Researcher: This site on a Fido domain-containing protein from Rhizobiaceae mixes charged and hydrophobic side chains on neighboring helices. How can an antibody Fv cover the nonpolar surface while satisfying the charges?

The target is: MSEPAWIALQDVIAINRRLLLDTAEQHFVRDRAALESALHRPRFQANYLQISAVSWLASCLIQAIGKAHAFEQGNKRTAWLAGRYFIATNGYRLTLTTEDQEMLKLLIEALIVTDADPSGLAGELDKRMTLA

The starting Fv is: VH: EVQLVESGGGVVQPGRSLRLSCAASEFTFSTYSMHWVRQAPGKGLEWVALIIWFDDGEYYADSVKGRFTISRDNSKNTLYLQMNSLRAEDTAVYYCARSARGGRIYGYGMDVWGQGTTVTVSS VL: EIVMTQSPAFMSATPGDKVNISCKASQDVDDYFNWYQQKPGEAAIFIIQEASTLAPGISPRFSGSGYGTDFTLTINNIESEDAAYYFCLQTFRYPFTFGGGTKVEIK

Structure prediction before any mutation:
């Protein structure tokens, strides 16, 4: 019914900056166009597949940002935090144990490296999401 | 009106622990990042800790890292500060503060402050 | 960490005056910068967000300016109720750091 609240390009750039400020890693946007394209791809896929589940859309977003590799460093961590921010701005709280975080890390890595379907990650996120 | 009420302050000996609580009301607690700020007697303000509302990120001043833990319970609208291995220099009024919101994801100041609770660490 | 240096540390003003308080950051903080007012024995009150945006409910006599490293809080037509300590805060990188404060007295 209602369209999800999509996150902005500047939010994702801010996430990468914040993650890296106190590290030796460099905040730098290597490919702004790839990042813009990645942020729009889940919207197009959702419309094509008629999917509105926030967990699915978050998983698509994570995959798109991770694969785009638009930042010099921190791409996977940025993708993950962008997905968490998307879930939260769409009204859900994600509750994770330490064990959950390790499992999700492996799923996200597989999702980014391969053409894996987002439904696996989406299912695990959905189990751990509650309305906020 | 939006309210933040701190509690749990007191007089303790060095090396001991205290847990501060901050009860929030009249806003949707779960969608706000939250801070602790302290002020030693006759001194300025010192930022202590922040917990981010969407990713459970926790950040600390160097002076308290490893000793203090910020946490929250959204079902109780309550923010906590666990203070371990207390030192005389931790003596201060401790304020709970709500992060402002706007068009940014990070980097807001604190738009609502509680009245503070006093922690005194002395022998 | 980023050091925030306020000047002056103390000033005295007459009602109706225009007052400027300076805050300088040791590193670039863009506009991740805020101003607070604190009266003795009280919690601070949020005055300016993002260097120049007036906080809700704050008198338009207050204004902020600056970007990067040099910031100014201006109080126009100062009133006796404005007597307080004023603090700047950067929120650009952790740890967040306050300036040392400026005490404003009204004669």
């Amino acid at each position: 019914m209602s369209e999800p609240a999509w996150i902005a390009l500047q939010d994702v750039i801010a996430i990468n900056r914040r993650l890296l400020l106190d590290t030796a890693e460099q905040h730098f946007v290597r490919d702004r166009a790839a990042l813009e394209s990645a942020l729009h791809r889940p919207r197009f896929q959702a419309n094509y597949l008629q999917i509105s589940a926030v967990s699915w859309l978050a998983s698509c977003l994570i995959q798109a940002i991770g694969k785009a590799h638009a930042f010099e460093q921190g791409n996977k961590r940025t993708a993950w935090l962008a997905g968490r921010y998307f879930i939260a701005t769409n009204g859900y709280r994600l509750t994770l144990t330490t064990e959950d975080q390790e499992m999700l890390k492996l799923l996200i890595e597989a999702l980014i490296v391969t053409d894996a379907d987002p439904s696996g990650l989406a299912g695990e996120l959905d189990k751990r999401m509650t309305l906020a | 009106e939006v309210q933040l009420v701190e509690s749990g302050g007191g007089v303790v000996q060095p090396g001991r622990s205290l847990r501060l609580s901050c009860a929030a009301s009249e806003f949707t607690f779960s969608t706000y990042s939250m801070h602790w700020v302290r002020q030693a007697p006759g001194k300025g303000l010192e930022w202590v800790a922040l917990i981010i509302w969407f990713d459970d990120g926790e950040y600390y001043a160097d002076s308290v890292k490893g000793r203090f833990t910020i946490s929250r319970d959204n079902s109780k609208n309550t923010l906590y500060l666990q203070m371990n291995s207390l030192r005389a220099e931790d003596t201060a009024v401790y304020y709970c503060a709500r992060s402002a919101r706007g068009g940014r994801i990070y980097g807001y100041g604190m738009d609502v402050w509680g009245q503070g609770t006093t922690v005194t660490v002395s022998s | 960490e980023i050091v925030m240096t306020q000047s002056p540390a103390f000033m005295s003003a007459t009602p109706g005056d225009k007052v400027n308080i300076s805050c300088k950051a040791s590193q670039d903080v863009d506009d991740y910068f805020n101003w607070y007012q604190q009266k003795p024995g009280e919690a601070a009150i949020f005055i300016i967000q993002e260097a120049s945006t007036l906080a809700p409910g704050i008198s338009p006599r207050f204004s902020g300016s600056g970007y990067g490293t040099d910031f100014t809080l201006t109080i126009n037509n100062i009133e006796s109720e404005d007597a307080a300590y004023y603090f700047c805060l950067q929120t650009f990188r952790y740890p967040f750091t306050f300036g040392g404060g400026t005490k404003v007295e009204i004669k």

Modeller: All structures and binding outcomes here are predictions, with no affinity measurements behind them. Numbering is sequential along each chain, and residues without a heavy-chain or light-chain label are the target's. Initially, CDR-H2 lies against Leu81, Arg84 and Tyr85, CDR-H3 covers Asp11 and Ile15, and CDR-L3 meets Arg17 and Arg18.

Researcher: What happens with heavy-chain aspartate 55 to tryptophan, isoleucine 105 to arginine and glycine 107 to tyrosine, plus light-chain tyrosine 94 to lysine?

Modeller: A large predicted loss, with no reliable pose. The original residues touch Leu81, Asp11, Ile15, Tyr85 and Arg18. Added bulk and positive charge may both interfere, but their effects are inseparable.

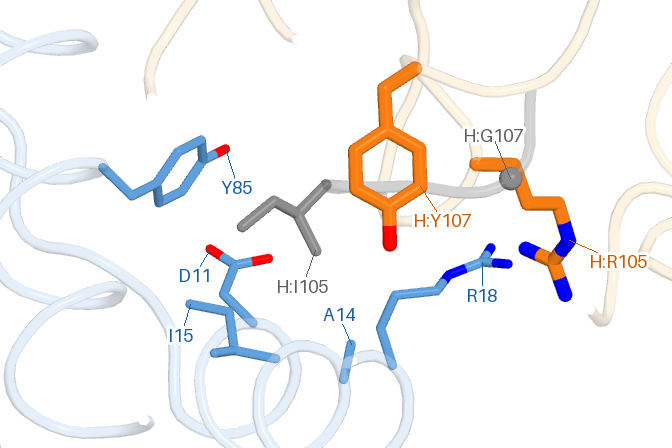
Heavy-chain isoleucine 105 to arginine and glycine 107 to tyrosine are overlaid on the earlier pose, with old side chains gray, new ones orange and target residues, including Ile15 and Arg18, blue. Only one of the repeated predictions is pictured each time, with dashes for its possible hydrogen bonds; only those that persist from model to model count as bonds in the text.

Researcher: And heavy-chain phenylalanine 54 to leucine?

Modeller: It is computed to be strongly unfavorable. The CDR-H2 ring rests on Tyr85, whereas the smaller leucine yields no dependable placement.

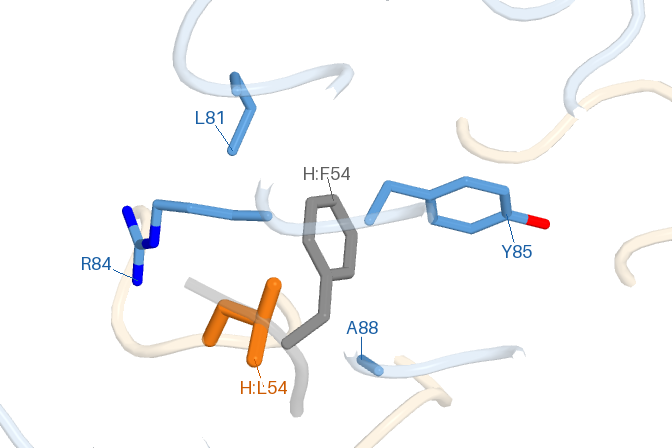
Heavy-chain phenylalanine 54 to leucine, with Leu81, Arg84 and Tyr85.

Researcher: Heavy-chain isoleucine 105 to serine?

Modeller: The predicted loss is large. This CDR-H3 isoleucine spans Asp11, Ile15 and Tyr85. Small, polar serine probably cannot cover that patch, and the pose becomes uncertain.

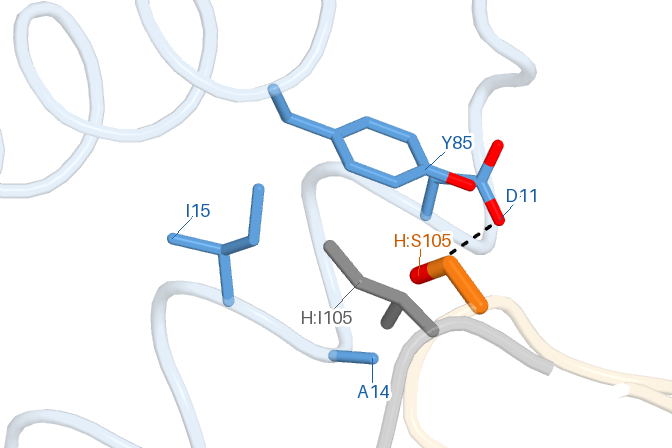
Heavy-chain isoleucine 105 to serine, with Asp11, Ile15 and Tyr85.

Researcher: What about heavy-chain serine 30 to asparagine, phenylalanine 54 to leucine, aspartate 55 to proline and aspartate 56 to tyrosine?

Modeller: This mutant is computed to be very unfavorable and docks unconvincingly. It replaces residues that graze Ala132, contact Tyr85 and Leu81, and form a salt bridge with Arg84. The leucine alone already disrupts this baseline, so the others are hard to judge.

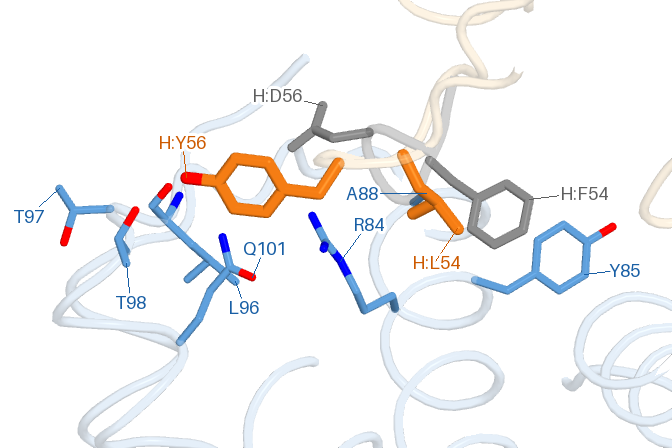
Heavy-chain aspartate 56 to tyrosine and phenylalanine 54 to leucine, overlaid on the earlier pose by Arg84 and Tyr85.

Researcher: Heavy-chain isoleucine 52 to aspartate?

Modeller: A predicted gain, and it becomes the baseline. Neither side chain steadily touches the target, but heavy-chain Asp56 gains a salt bridge to the target's Arg93, and light-chain Tyr94 a hydrogen bond to Arg18. Negative charge in CDR-H2 may suit this arginine-rich surface.

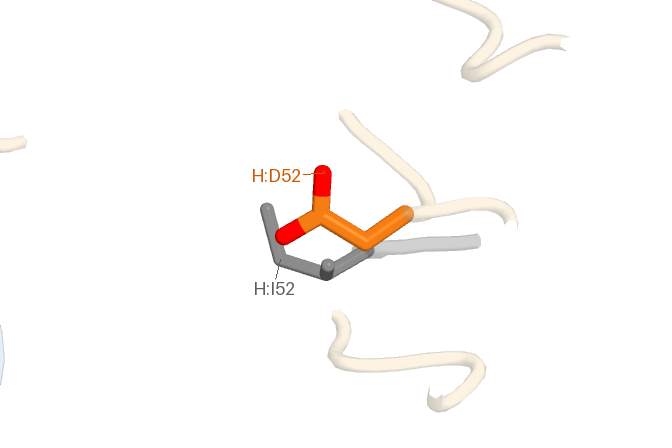
Heavy-chain isoleucine 52 to aspartate, with no target residue close enough to draw.

Researcher: Take heavy-chain aspartate 55 to valine and tyrosine 106 to proline, with light-chain tyrosine 32 to tryptophan and arginine 93 to leucine.

Modeller: Together they give a large predicted loss and no trustworthy pose. Heavy-chain Tyr106 no longer covers Ala14, Ile15 and Arg18, and light-chain Arg93's salt bridge to Asp22 goes. Either could matter, but neither change is isolated.

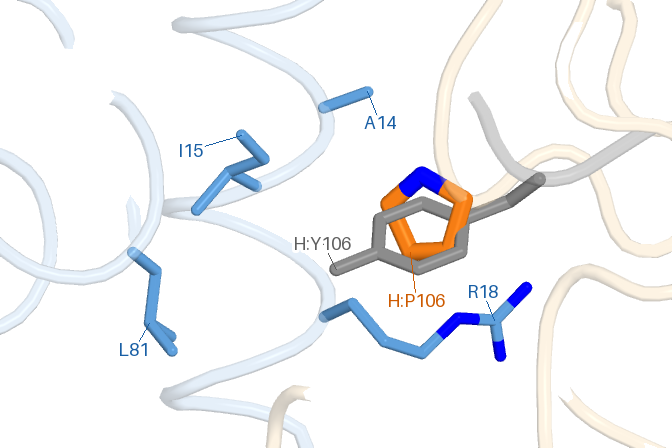
Heavy-chain tyrosine 106 to proline, with Ala14, Ile15 and Arg18.

Researcher: Light-chain tyrosine 94 to histidine?

Modeller: That is computed to be favorable and is carried forward. The smaller CDR-L3 ring still leans on Arg18 but lacks tyrosine's hydrogen bond, so the contacts do not explain the improvement.

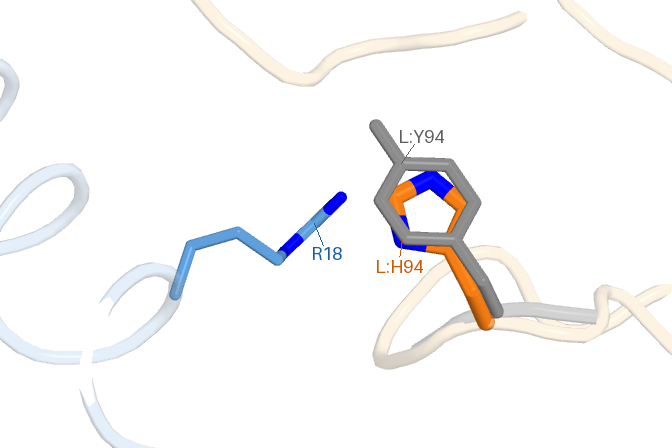
Light-chain tyrosine 94 to histidine, beside Arg18.

Researcher: How does heavy-chain phenylalanine 54 to leucine fare on this baseline?

Modeller: It brings a predicted loss. Leucine keeps the ring's contacts with Leu81 and Tyr85 and adds packing and a backbone hydrogen bond to Arg84. Heavy-chain Asp55 and Tyr59 engage Arg18, but light-chain Thr91 loses its bond to Arg18, light-chain Arg93 releases Asp22, and heavy-chain Trp53 leaves Thr89. Those costs apparently dominate.

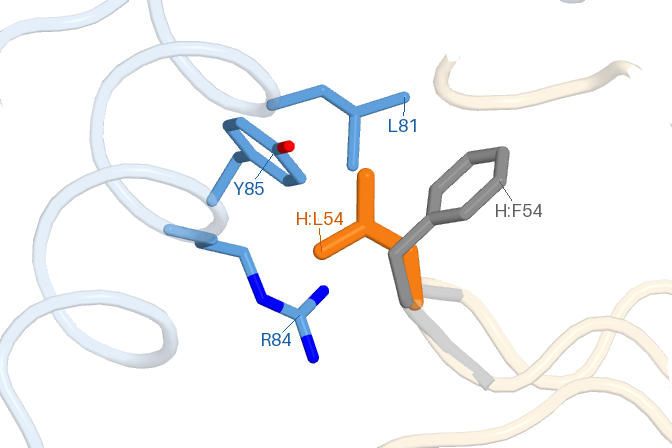
Heavy-chain phenylalanine 54 to leucine by Leu81, Arg84 and Tyr85, with the old binder overlaid on the new pose.

Researcher: Heavy-chain glycine 103 to lysine?

Modeller: Strongly unfavorable, as computed. Glycine has no steady contact, and lysine only brushes Asp11. Heavy-chain Asp52 pairs with Arg18, while light-chain Thr91 loses its bond there. CDR-H3 may need glycine's flexibility.

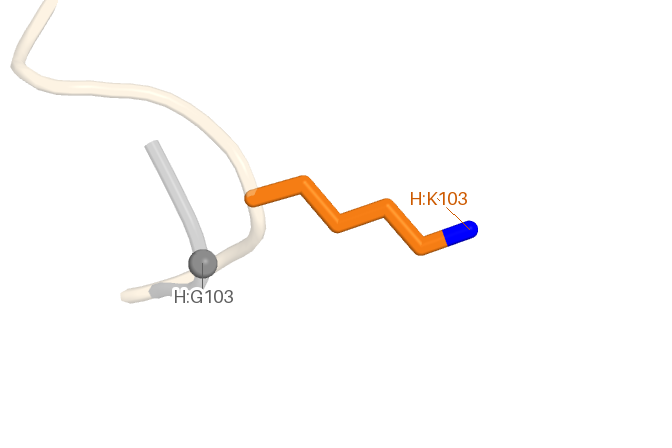
Heavy-chain glycine 103 to lysine, with no target residue within drawing range.

Researcher: Heavy-chain glycine 57 to serine?

Modeller: The result is a large predicted loss. Neither residue steadily contacts the target, yet the pose moves, separating heavy-chain Asp55 from Leu81 and light-chain His94 from Arg18. Glycine may permit a CDR-H2 backbone shape that serine resists.

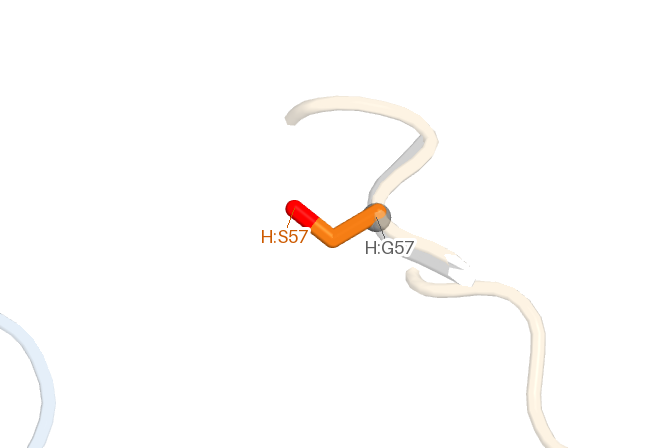
Heavy-chain glycine 57 to serine, with the old binder overlaid on the new pose and no target residue drawn.

Researcher: And heavy-chain glycine 107 to serine?

Modeller: The prediction is essentially unchanged, and the baseline stays. Neither residue makes a lasting target contact, and CDR-H3 seems to have room for a small side chain here.

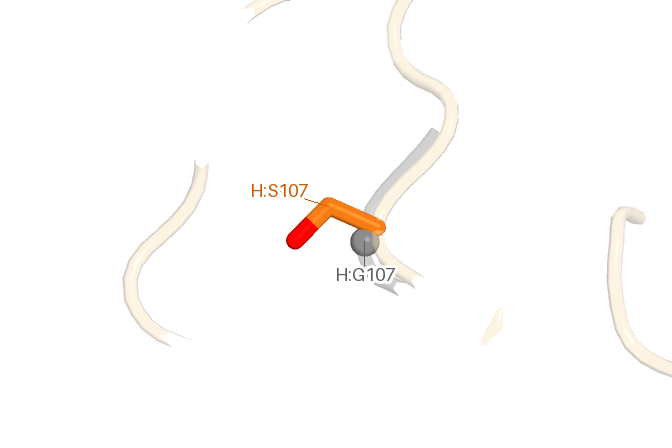
Heavy-chain glycine 107 to serine, with no target residue near enough to show.

Researcher: Suppose the heavy chain combines phenylalanine 54 to leucine, glutamate 58 to lysine, arginine 101 to lysine and glycine 107 to serine.

Modeller: That mutant is a predicted gain, and all four mutations enter the baseline. Leucine again adds Arg84 to its Leu81 and Tyr85 contacts, while the other three positions stay off the target. Heavy-chain Asp52 gains a salt bridge and heavy-chain Tyr59 a hydrogen bond to Arg18, and heavy-chain Trp53 trades Thr89 for Tyr85. Some packing on Leu81 and Ala14 disappears elsewhere. Separately, the leucine is unfavorable and the serine neutral, so no single mutation earns the credit.

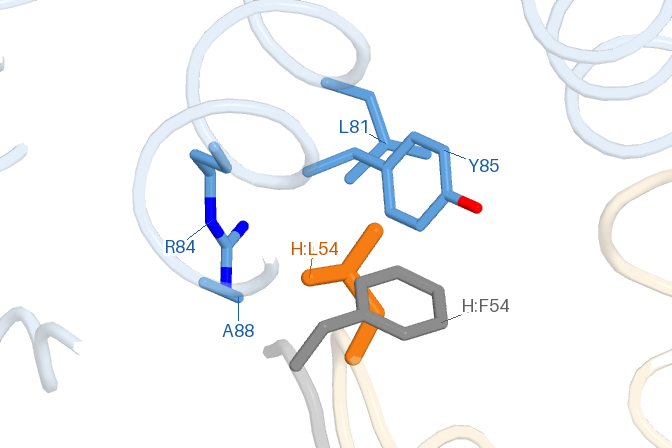
Heavy-chain phenylalanine 54 to leucine, with Leu81, Arg84, Tyr85 and Ala88.

Researcher: What of heavy-chain tyrosine 59 to valine, glycine 103 to tyrosine and tyrosine 106 to leucine, plus light-chain tyrosine 32 to tryptophan?

Modeller: They are computed to be highly unfavorable. Heavy-chain Val59 abandons Arg18, heavy-chain Tyr103 loses glycine's backbone bond to Gln10, and light-chain Trp32 touches Arg17 without tyrosine's hydrogen bond. The leucine still meets Ile15 and Arg18. The lost polar contacts may contribute, but blame cannot be assigned.

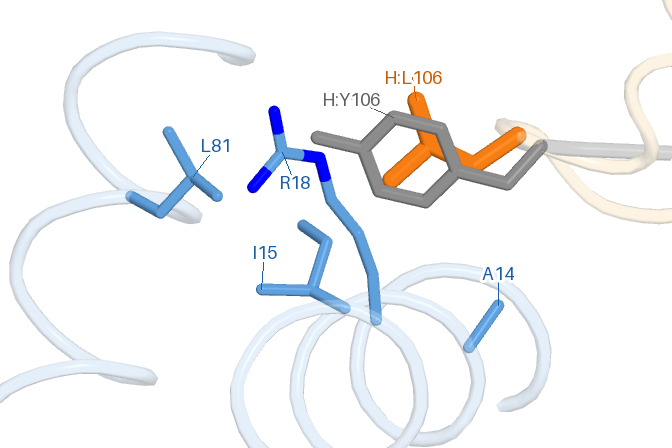
Heavy-chain tyrosine 106 to leucine, with Ala14, Ile15 and Arg18.

Researcher: And heavy-chain tyrosine 106 to leucine alone?

Modeller: It suffices for a large predicted loss. Contacts with Ile15 and Arg18 persist, although heavy-chain Arg104 leaves Ala14. An aromatic face probably suits arginine's flat, charged end better than leucine does.

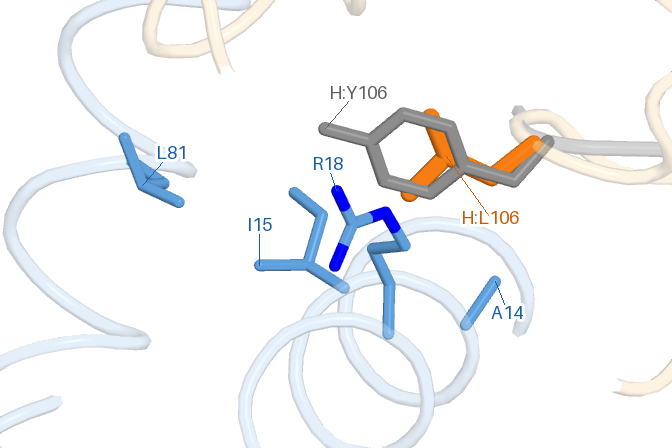
Heavy-chain tyrosine 106 to leucine, beside Ile15, Arg18 and Leu81.

Researcher: Heavy-chain isoleucine 105 to leucine?

Modeller: The swap is computed to be unfavorable. Leucine keeps the Asp11, Ile15 and Tyr85 contacts, and heavy-chain Tyr106 regains Ala14. However, heavy-chain Asp52 releases Arg18 and heavy-chain Gly103 releases Gln10. Isoleucine's branching may help position the loop.

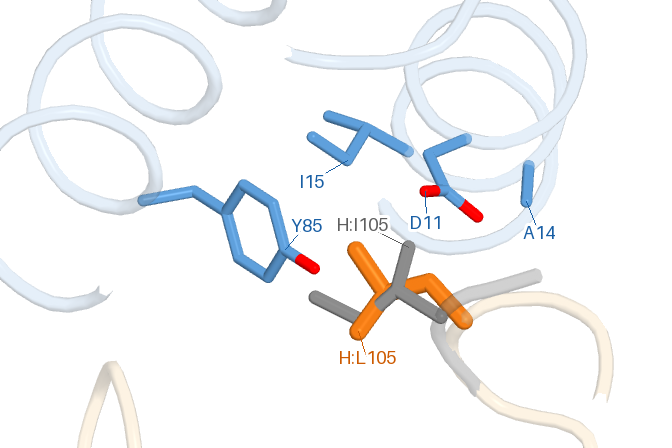
Heavy-chain isoleucine 105 to leucine, with Asp11, Ile15 and Tyr85.

Researcher: Heavy-chain leucine 54 to tyrosine?

Modeller: This gives a predicted loss. Tyrosine retains only Tyr85, giving up Leu81 and Arg84. Contacts with Thr89, Ala14 and Asp22 return elsewhere, but heavy-chain Asp52 and Tyr59 lose their bonds to Arg18, and heavy-chain Gly103 its bond to Gln10. Leucine seems to fit this arrangement better.

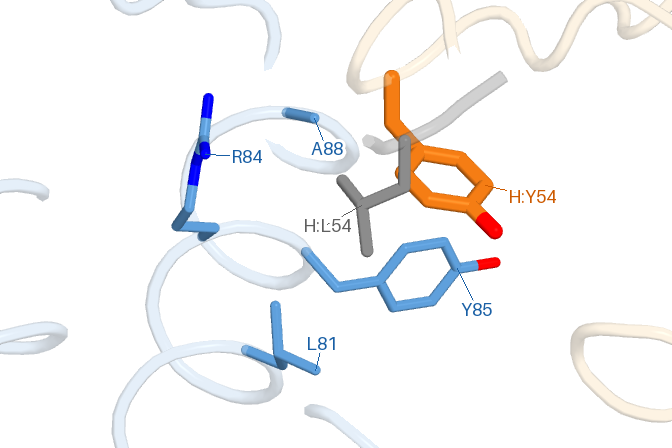
Heavy-chain leucine 54 to tyrosine, with Leu81, Arg84 and Tyr85.

Researcher: Which design comes out best overall?

Modeller: The one carrying heavy-chain Asp52, Leu54, Lys58, Lys101 and Ser107 with light-chain His94. It is a large predicted gain over the start, with a confidently modelled interface.

Its sequence is: VH: EVQLVESGGGVVQPGRSLRLSCAASEFTFSTYSMHWVRQAPGKGLEWVALIDWLDDGKYYADSVKGRFTISRDNSKNTLYLQMNSLRAEDTAVYYCARSAKGGRIYSYGMDVWGQGTTVTVSS VL: EIVMTQSPAFMSATPGDKVNISCKASQDVDDYFNWYQQKPGEAAIFIIQEASTLAPGISPRFSGSGYGTDFTLTINNIESEDAAYYFCLQTFRHPFTFGGGTKVEIK

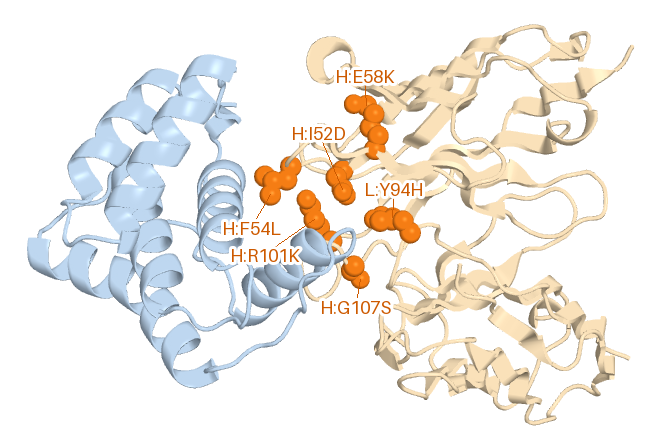
The final complex, with the target pale blue, the binder pale orange and side chains that differ from the start as orange spheres.

Researcher: So what does this target want from a binder?

Modeller: The predictions favor surrounding Arg18 with acids and aromatics: heavy-chain Asp52 and Asp55 supply salt bridges, heavy-chain Tyr59 and Tyr108 hydrogen bonds, and heavy-chain Tyr106 a ring to pack against. Light-chain Tyr32 and Phe92 hold Arg17, and histidine is preferred to tyrosine at light-chain 94. The nonpolar surface around Ile15, Leu81 and Tyr85 suits heavy-chain Ile105, Trp53 and Leu54, although that leucine is favored only alongside its companion mutations.

The predictions argue against replacing heavy-chain Gly57 or Gly103, removing the ring at heavy-chain 106, or putting serine or even leucine at heavy-chain 105. Keeping a residue's own contacts is not enough if the neighboring polar bonds give way.